Scientist: The target is a DUF1653 domain-containing protein from Pseudomonadota, possibly just one domain of it.

Target sequence: MLSNVPAASAESTPEIEAFRPGVYRHYKGNCYLALGIARADETNEPVVVYTRLYPREGLPMSTRLLRIWNEPVMTESGPVPRFTYIGHTTPAA

Starting nanobody, numbered sequentially along the chain: QVQLVESGGGLVQAGGSLRLSCAASGFPVRINFMYWYRQAPGKEREWVAAIVGVSGRTEYADSVKGRFTISRDNAKNTVYLQMNSLKPEDTAVYYCYVPEAGGYWGQGTQVTVSA

All the structures and binding effects we discuss are computed, not measured.

The first step is I to E at position 31, in the binder's CDR1. What happens?

Colleague: It underperforms the starting design in silico. The binder's I31 rests against the target's A18 and R20, whereas with glutamate no reliable binding pose emerges. A negative charge might seem a good partner for arginine, but this spot probably suits a nonpolar side chain better.

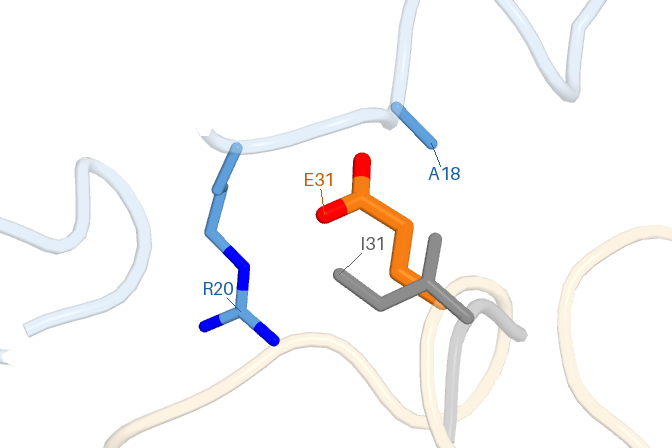
I to E at position 31 beside the target's A18 and R20, with the old side chain gray, the new one orange and target residues blue. The close-ups each come from a single predicted structure, whose polar contacts are dashed; some don't hold up in repeat predictions, and the text doesn't count them.

Scientist: What about I to V at position 31?

Colleague: That mutation is predicted to be damaging. Valine still meets the target's A18 but loses R20. It keeps isoleucine's branched shape with one carbon fewer, so it may be too short to cover both. The starting design remains the incumbent.

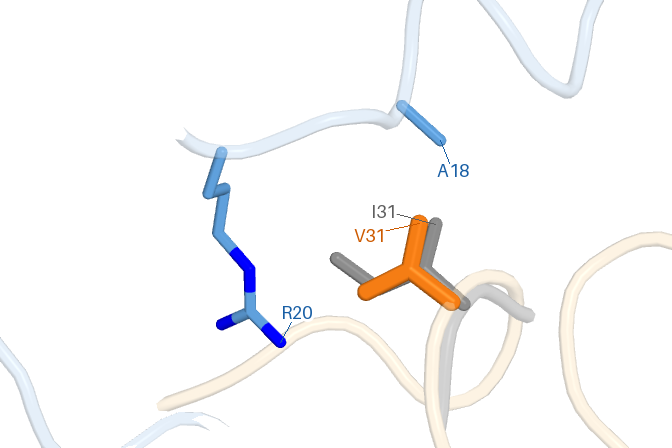
I to V at position 31, with the target's A18 and R20.

Scientist: Over in CDR3, how does A to W at position 101 fare?

Colleague: It outperforms the incumbent in silico and is carried forward. Alanine already forms a backbone-to-backbone hydrogen bond with Y85, in a target strand. Tryptophan keeps that bond and also lies against Y85, while the binder's N32 gains a hydrogen bond to the target's R20. The broad indole ring plausibly buries surface that a methyl group leaves open.

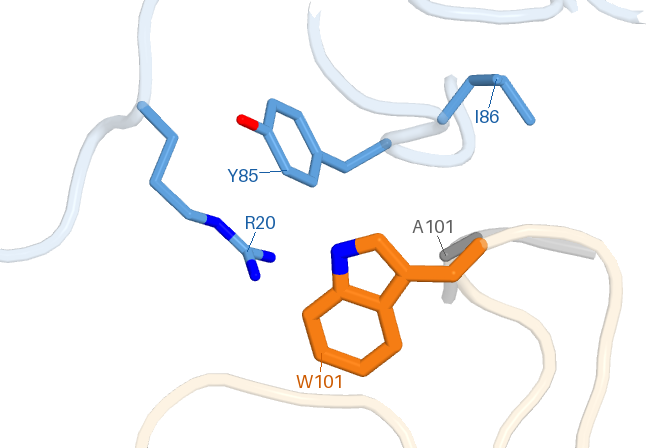
A to W at position 101, with the target's R20, Y85 and I86.

Scientist: With W101 in place, what does N to Y at position 32, in CDR1, do?

Colleague: It is predicted to be severely damaging. Asparagine's hydrogen bond to the target's R20 gives way to a tyrosine that only grazes R20 and Y85. The binder's I31 also loses contact with R20, and its E100 loses a salt bridge to that arginine. The bulky ring seems to disrupt the whole arrangement around R20.

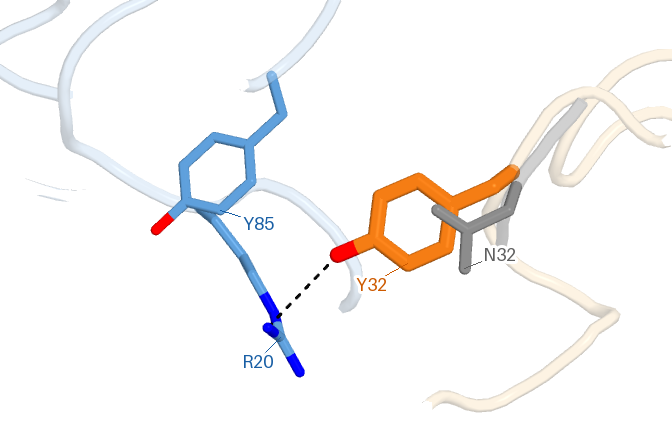
N to Y at position 32, with the target's R20 and Y85.

Scientist: And G to F at position 102, in CDR3?

Colleague: This one underperforms in silico. Glycine just brushes the target's I86, and phenylalanine finds no lasting partner. The binder's N32 loses its hydrogen bond to the target's R20, and its E100 no longer rests on Y85. The loop may depend on glycine's flexibility, and the added ring brings nothing in return.

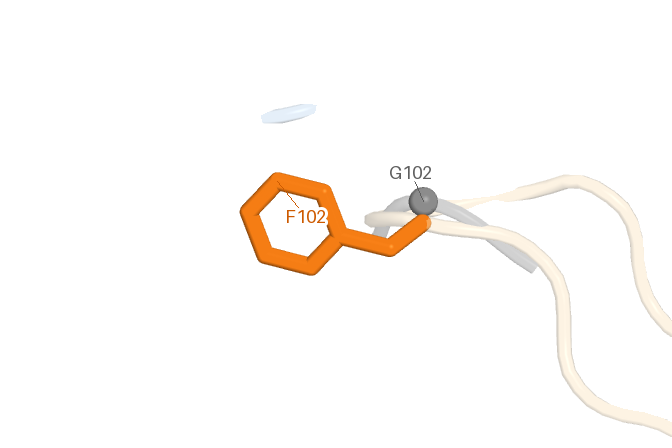
G to F at position 102, with no target residue near enough to be drawn.

Scientist: Back in CDR1, take Y to D at position 35.

Colleague: The prediction is that it's damaging. Tyrosine both leans on the target's P79 and hydrogen-bonds to its backbone, while aspartate hardly reaches it. The binder's F33 picks up the target's P79 and V80, but its W47 loses S77 and its E59 loses M74 and P79. A short, charged side chain probably cannot replace either the ring or the hydroxyl at its tip.

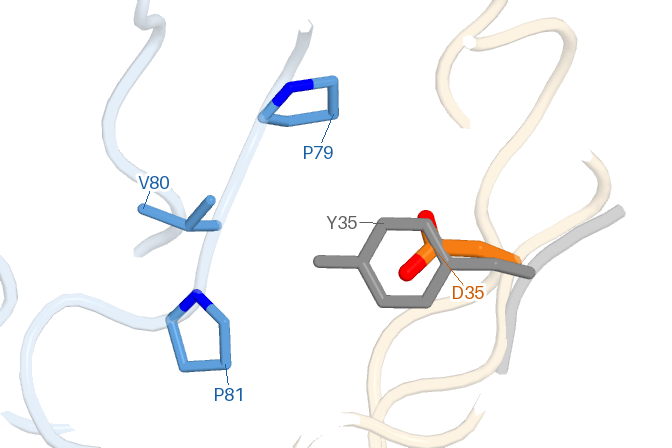
Y to D at position 35, with the target's P79, V80 and P81.

Scientist: How about P to A at position 99, in CDR3?

Colleague: Alanine underperforms proline in silico. Both sit against the target's P81, so the contacts don't explain the difference. Proline's rigidity may help shape the loop, though that is an inference.

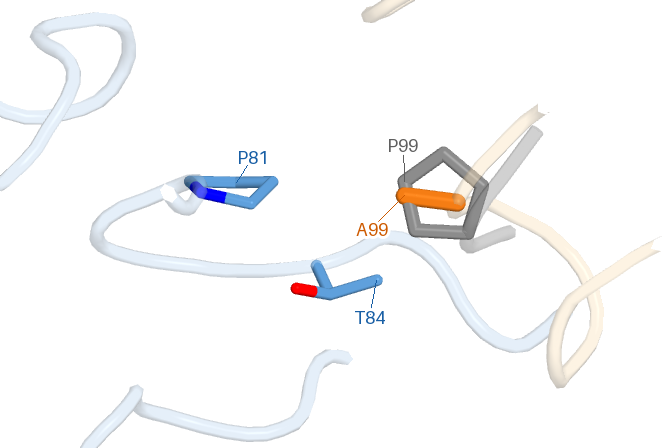
P to A at position 99, with the target's P81 and T84.

Scientist: What comes of F to H at position 33, in CDR1?

Colleague: It is predicted to be tolerated, about level with the incumbent, which keeps its phenylalanine. That ring touches the target's P72 and P81, while histidine retains only P81. The binder's W47 also lets go of the target's S77, and its E59 of M74 and P79, so those contacts look dispensable here. Flat rings stack well on proline, which may be why histidine can stand in.

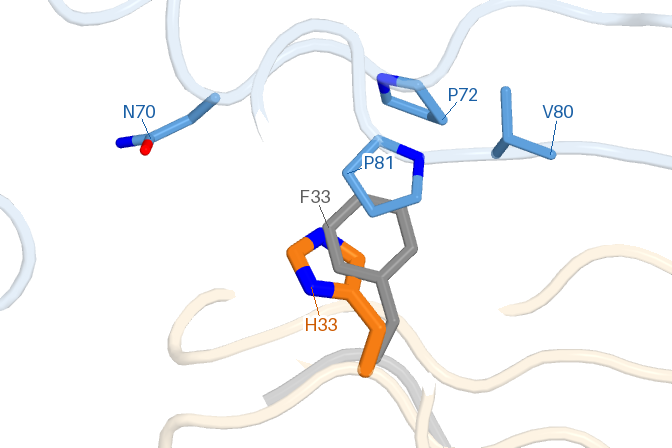
F to H at position 33, with the target's N70, P72, V80 and P81.

Scientist: In CDR2, what about A to R at position 50?

Colleague: It underperforms by a wide margin in silico. Alanine makes only glancing contact with the target's P79, and with arginine the complex has no dependable pose. A long, charged side chain would probably crowd the largely nonpolar surface around that proline. A residue with little contact may be useful simply for being small.

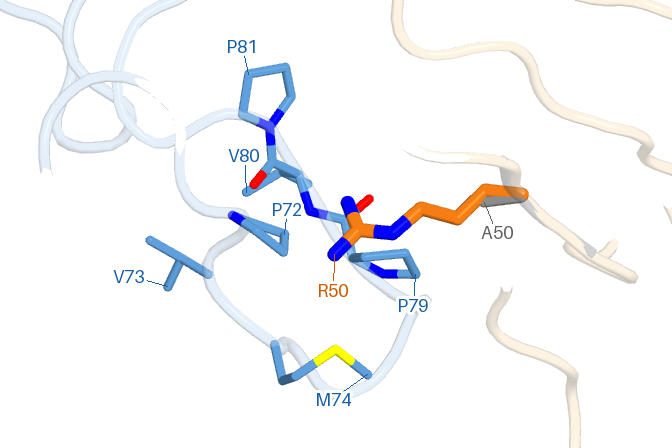
A to R at position 50, laid onto the earlier design's pose, with the target's P72, V73, M74, P79, V80 and P81.

Scientist: And F to V at position 33?

Colleague: That is predicted to be highly damaging. In place of phenylalanine's contacts with the target's P72 and P81, there is no convincing bound arrangement at all. Since histidine is tolerated and valine is not, the position appears to need a ring's shape and reach more than hydrophobicity alone.

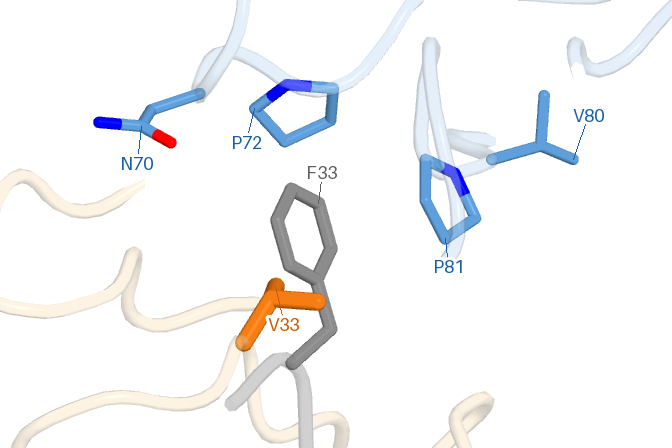
F to V at position 33, with the target's N70, P72, V80 and P81.

Scientist: What does Y to R at position 35 give?

Colleague: A design that underperforms the incumbent in silico. Arginine hydrogen-bonds to the target's backbone at both S77 and P79, but gives up tyrosine's snug fit against P79. The binder's F33 gains the target's P79 and V80, while its R57 loses P72. Taken with aspartate, this suggests that the ring on the proline matters, and that extra hydrogen bonding doesn't make up for it.

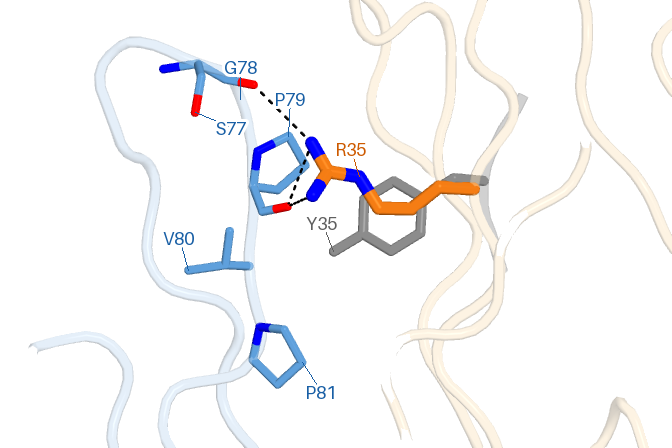
Y to R at position 35, with the target's S77, G78, P79, V80 and P81.

Scientist: Consider I to M at position 31.

Colleague: Methionine is predicted to be damaging. It keeps isoleucine's contact with the target's A18 but not with R20, and the binder's W47 slips off the target's S77. Methionine has length to spare, so reach cannot be the whole story. Its flexible, unbranched chain may fill the space less well.

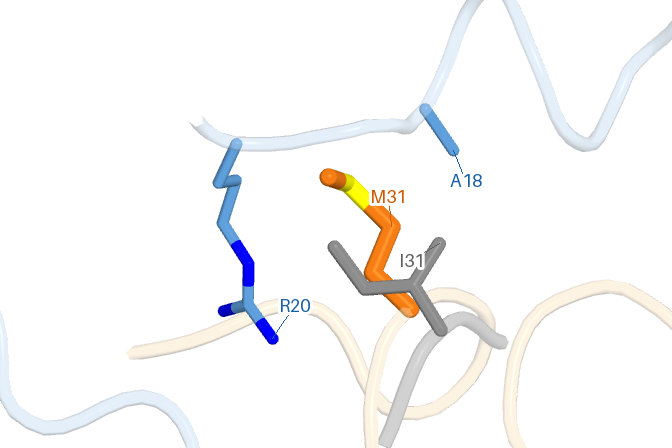
I to M at position 31, with the target's A18 and R20.

Scientist: And I to T at position 31?

Colleague: In silico, it underperforms. Threonine holds on to the target's A18 and loses R20. The binder's N32 also drops its hydrogen bond to R20, and its W47 comes away from S77. Threonine branches close to the backbone as isoleucine does, but it is shorter and more polar, which probably makes it a poorer fit.

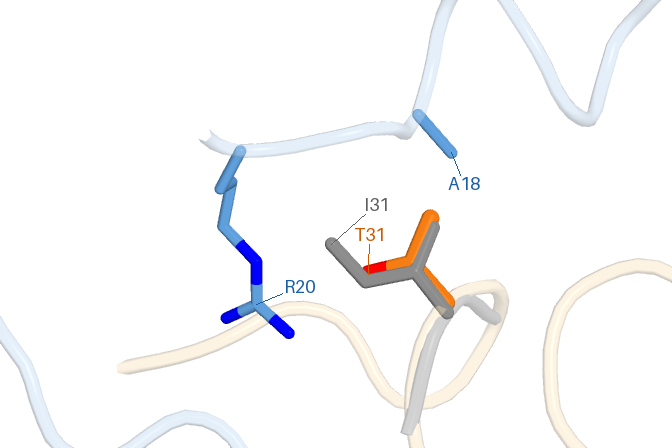
I to T at position 31, with the target's A18 and R20.

Scientist: What about I to L at position 31?

Colleague: Leucine is predicted to be damaging too. It touches the target's A18 and misses R20. It has the same atoms as isoleucine but branches farther out, so precise shape seems to count, beyond size and hydrophobicity.

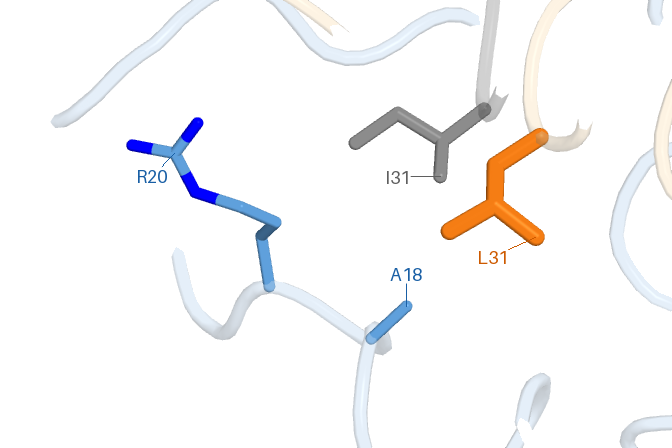
I to L at position 31, with the target's A18 and R20.

Scientist: How does G to D at position 103, in CDR3, compare?

Colleague: It underperforms in silico. Glycine has no persistent contact with the target, and aspartate only skims the target's R25 without forming a salt bridge. The binder's N32 also loses its hydrogen bond to the target's R20. The contacts offer no firm explanation, though replacing glycine could strain the loop.

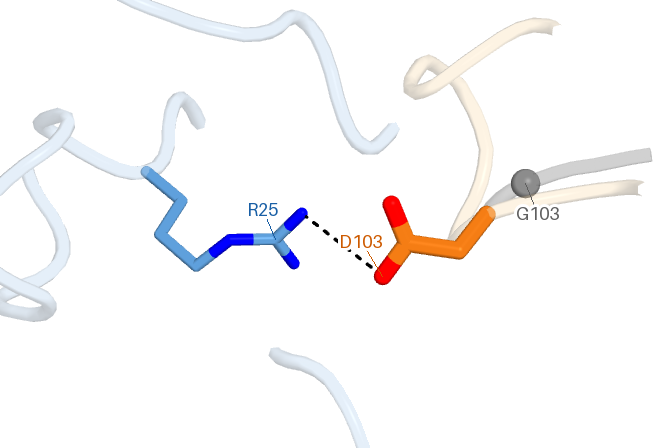
G to D at position 103, with the target's R25.

Scientist: In the same loop, what happens with E to D at position 100?

Colleague: The mutation is predicted to be advantageous, and the design with D100 and W101 becomes the incumbent. Glutamate forms a salt bridge with the target's R20 and rests against T84 and Y85. Aspartate keeps only the salt bridge, and the binder's N32 loses its hydrogen bond to R20, so that bond is apparently not essential. The contacts don't account for the gain, but a shorter side chain may hold the charge in place with less flexibility to give up.

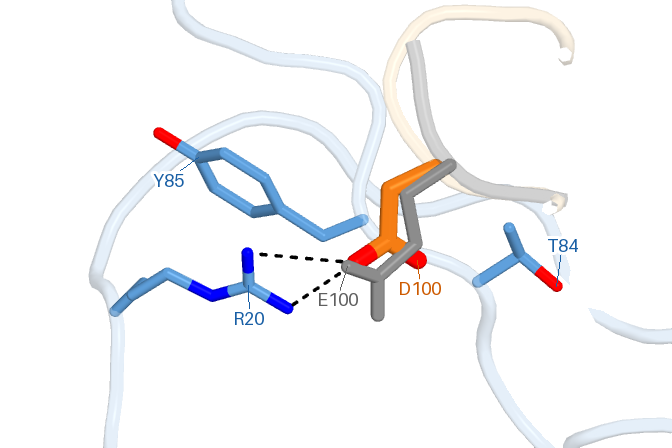
E to D at position 100, with the target's R20, T84 and Y85.

Scientist: On that background, how does I to L at position 31 do?

Colleague: It underperforms the new incumbent in silico. Leucine again keeps the target's A18 and loses R20, and a contact gained between the binder's P99 and the target's P81 doesn't rescue it. The preference for isoleucine holds with either acid at position 100.

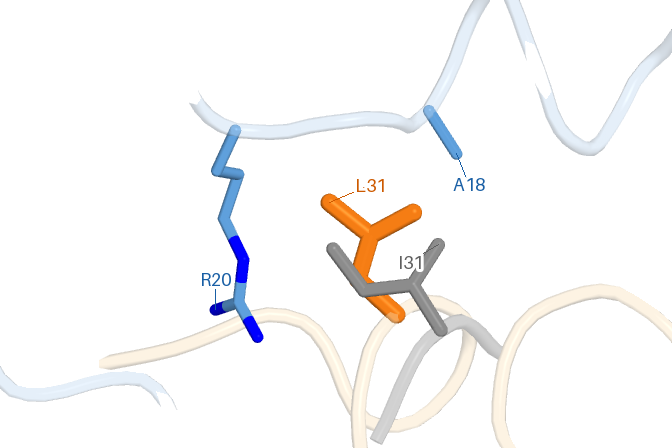
I to L at position 31 in the D100 design, with the target's A18 and R20.

Scientist: And D to M at position 100?

Colleague: It is predicted to be very damaging. Methionine has no charge to sustain aspartate's salt bridge with the target's R20, and no trustworthy pose is found. As both acids make that bridge, the charge pair is probably an anchor of the interface.

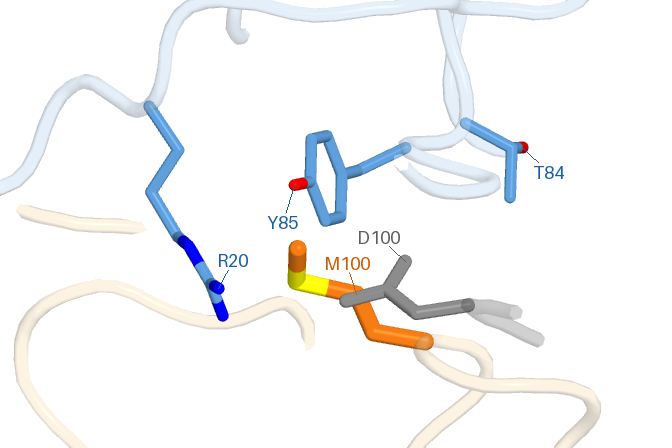
D to M at position 100, with the target's R20, T84 and Y85.

Scientist: Which design comes out best overall?

Colleague: The one carrying A to W at position 101 and E to D at position 100. It far outperforms the start in silico, although its modelled interface is only moderately certain.

Final sequence: QVQLVESGGGLVQAGGSLRLSCAASGFPVRINFMYWYRQAPGKEREWVAAIVGVSGRTEYADSVKGRFTISRDNAKNTVYLQMNSLKPEDTAVYYCYVPDWGGYWGQGTQVTVSA

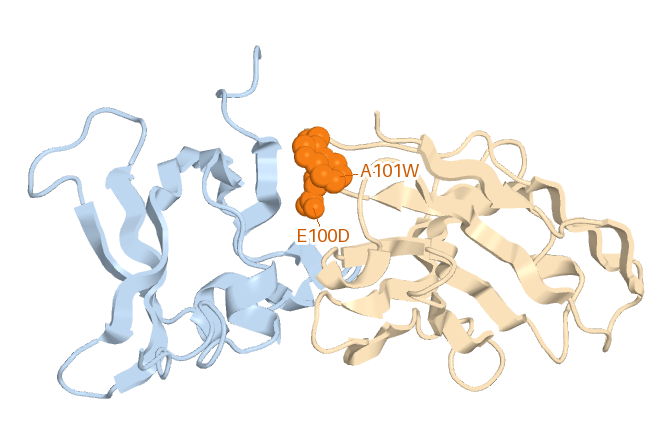
The whole final complex, with the target pale blue, the binder pale orange and the side chains that differ from the start as orange spheres.

Scientist: So what does this target want from a binder?

Colleague: Around the target's R20, the predictions favor an acid at binder position 100, with aspartate ahead of glutamate, and isoleucine at 31 to span A18 and R20. At the target's Y85, they favor a backbone hydrogen bond from position 101, with tryptophan adding its broad ring.

On the target's proline-rich surface, they favor rings: phenylalanine or histidine at binder position 33 against P81, and tyrosine at 35 to cover P79 and bond to its backbone. The binder's W47, V52, V54 and E59 also touch the target in the model, but they are never varied, so their preferences are unknown.

The predictions also favor keeping the binder's P99, G102 and G103. They argue most strongly against removing the charge at 100, swapping the ring at 33 for valine, or putting bulky residues like tyrosine at 32 and arginine at 50.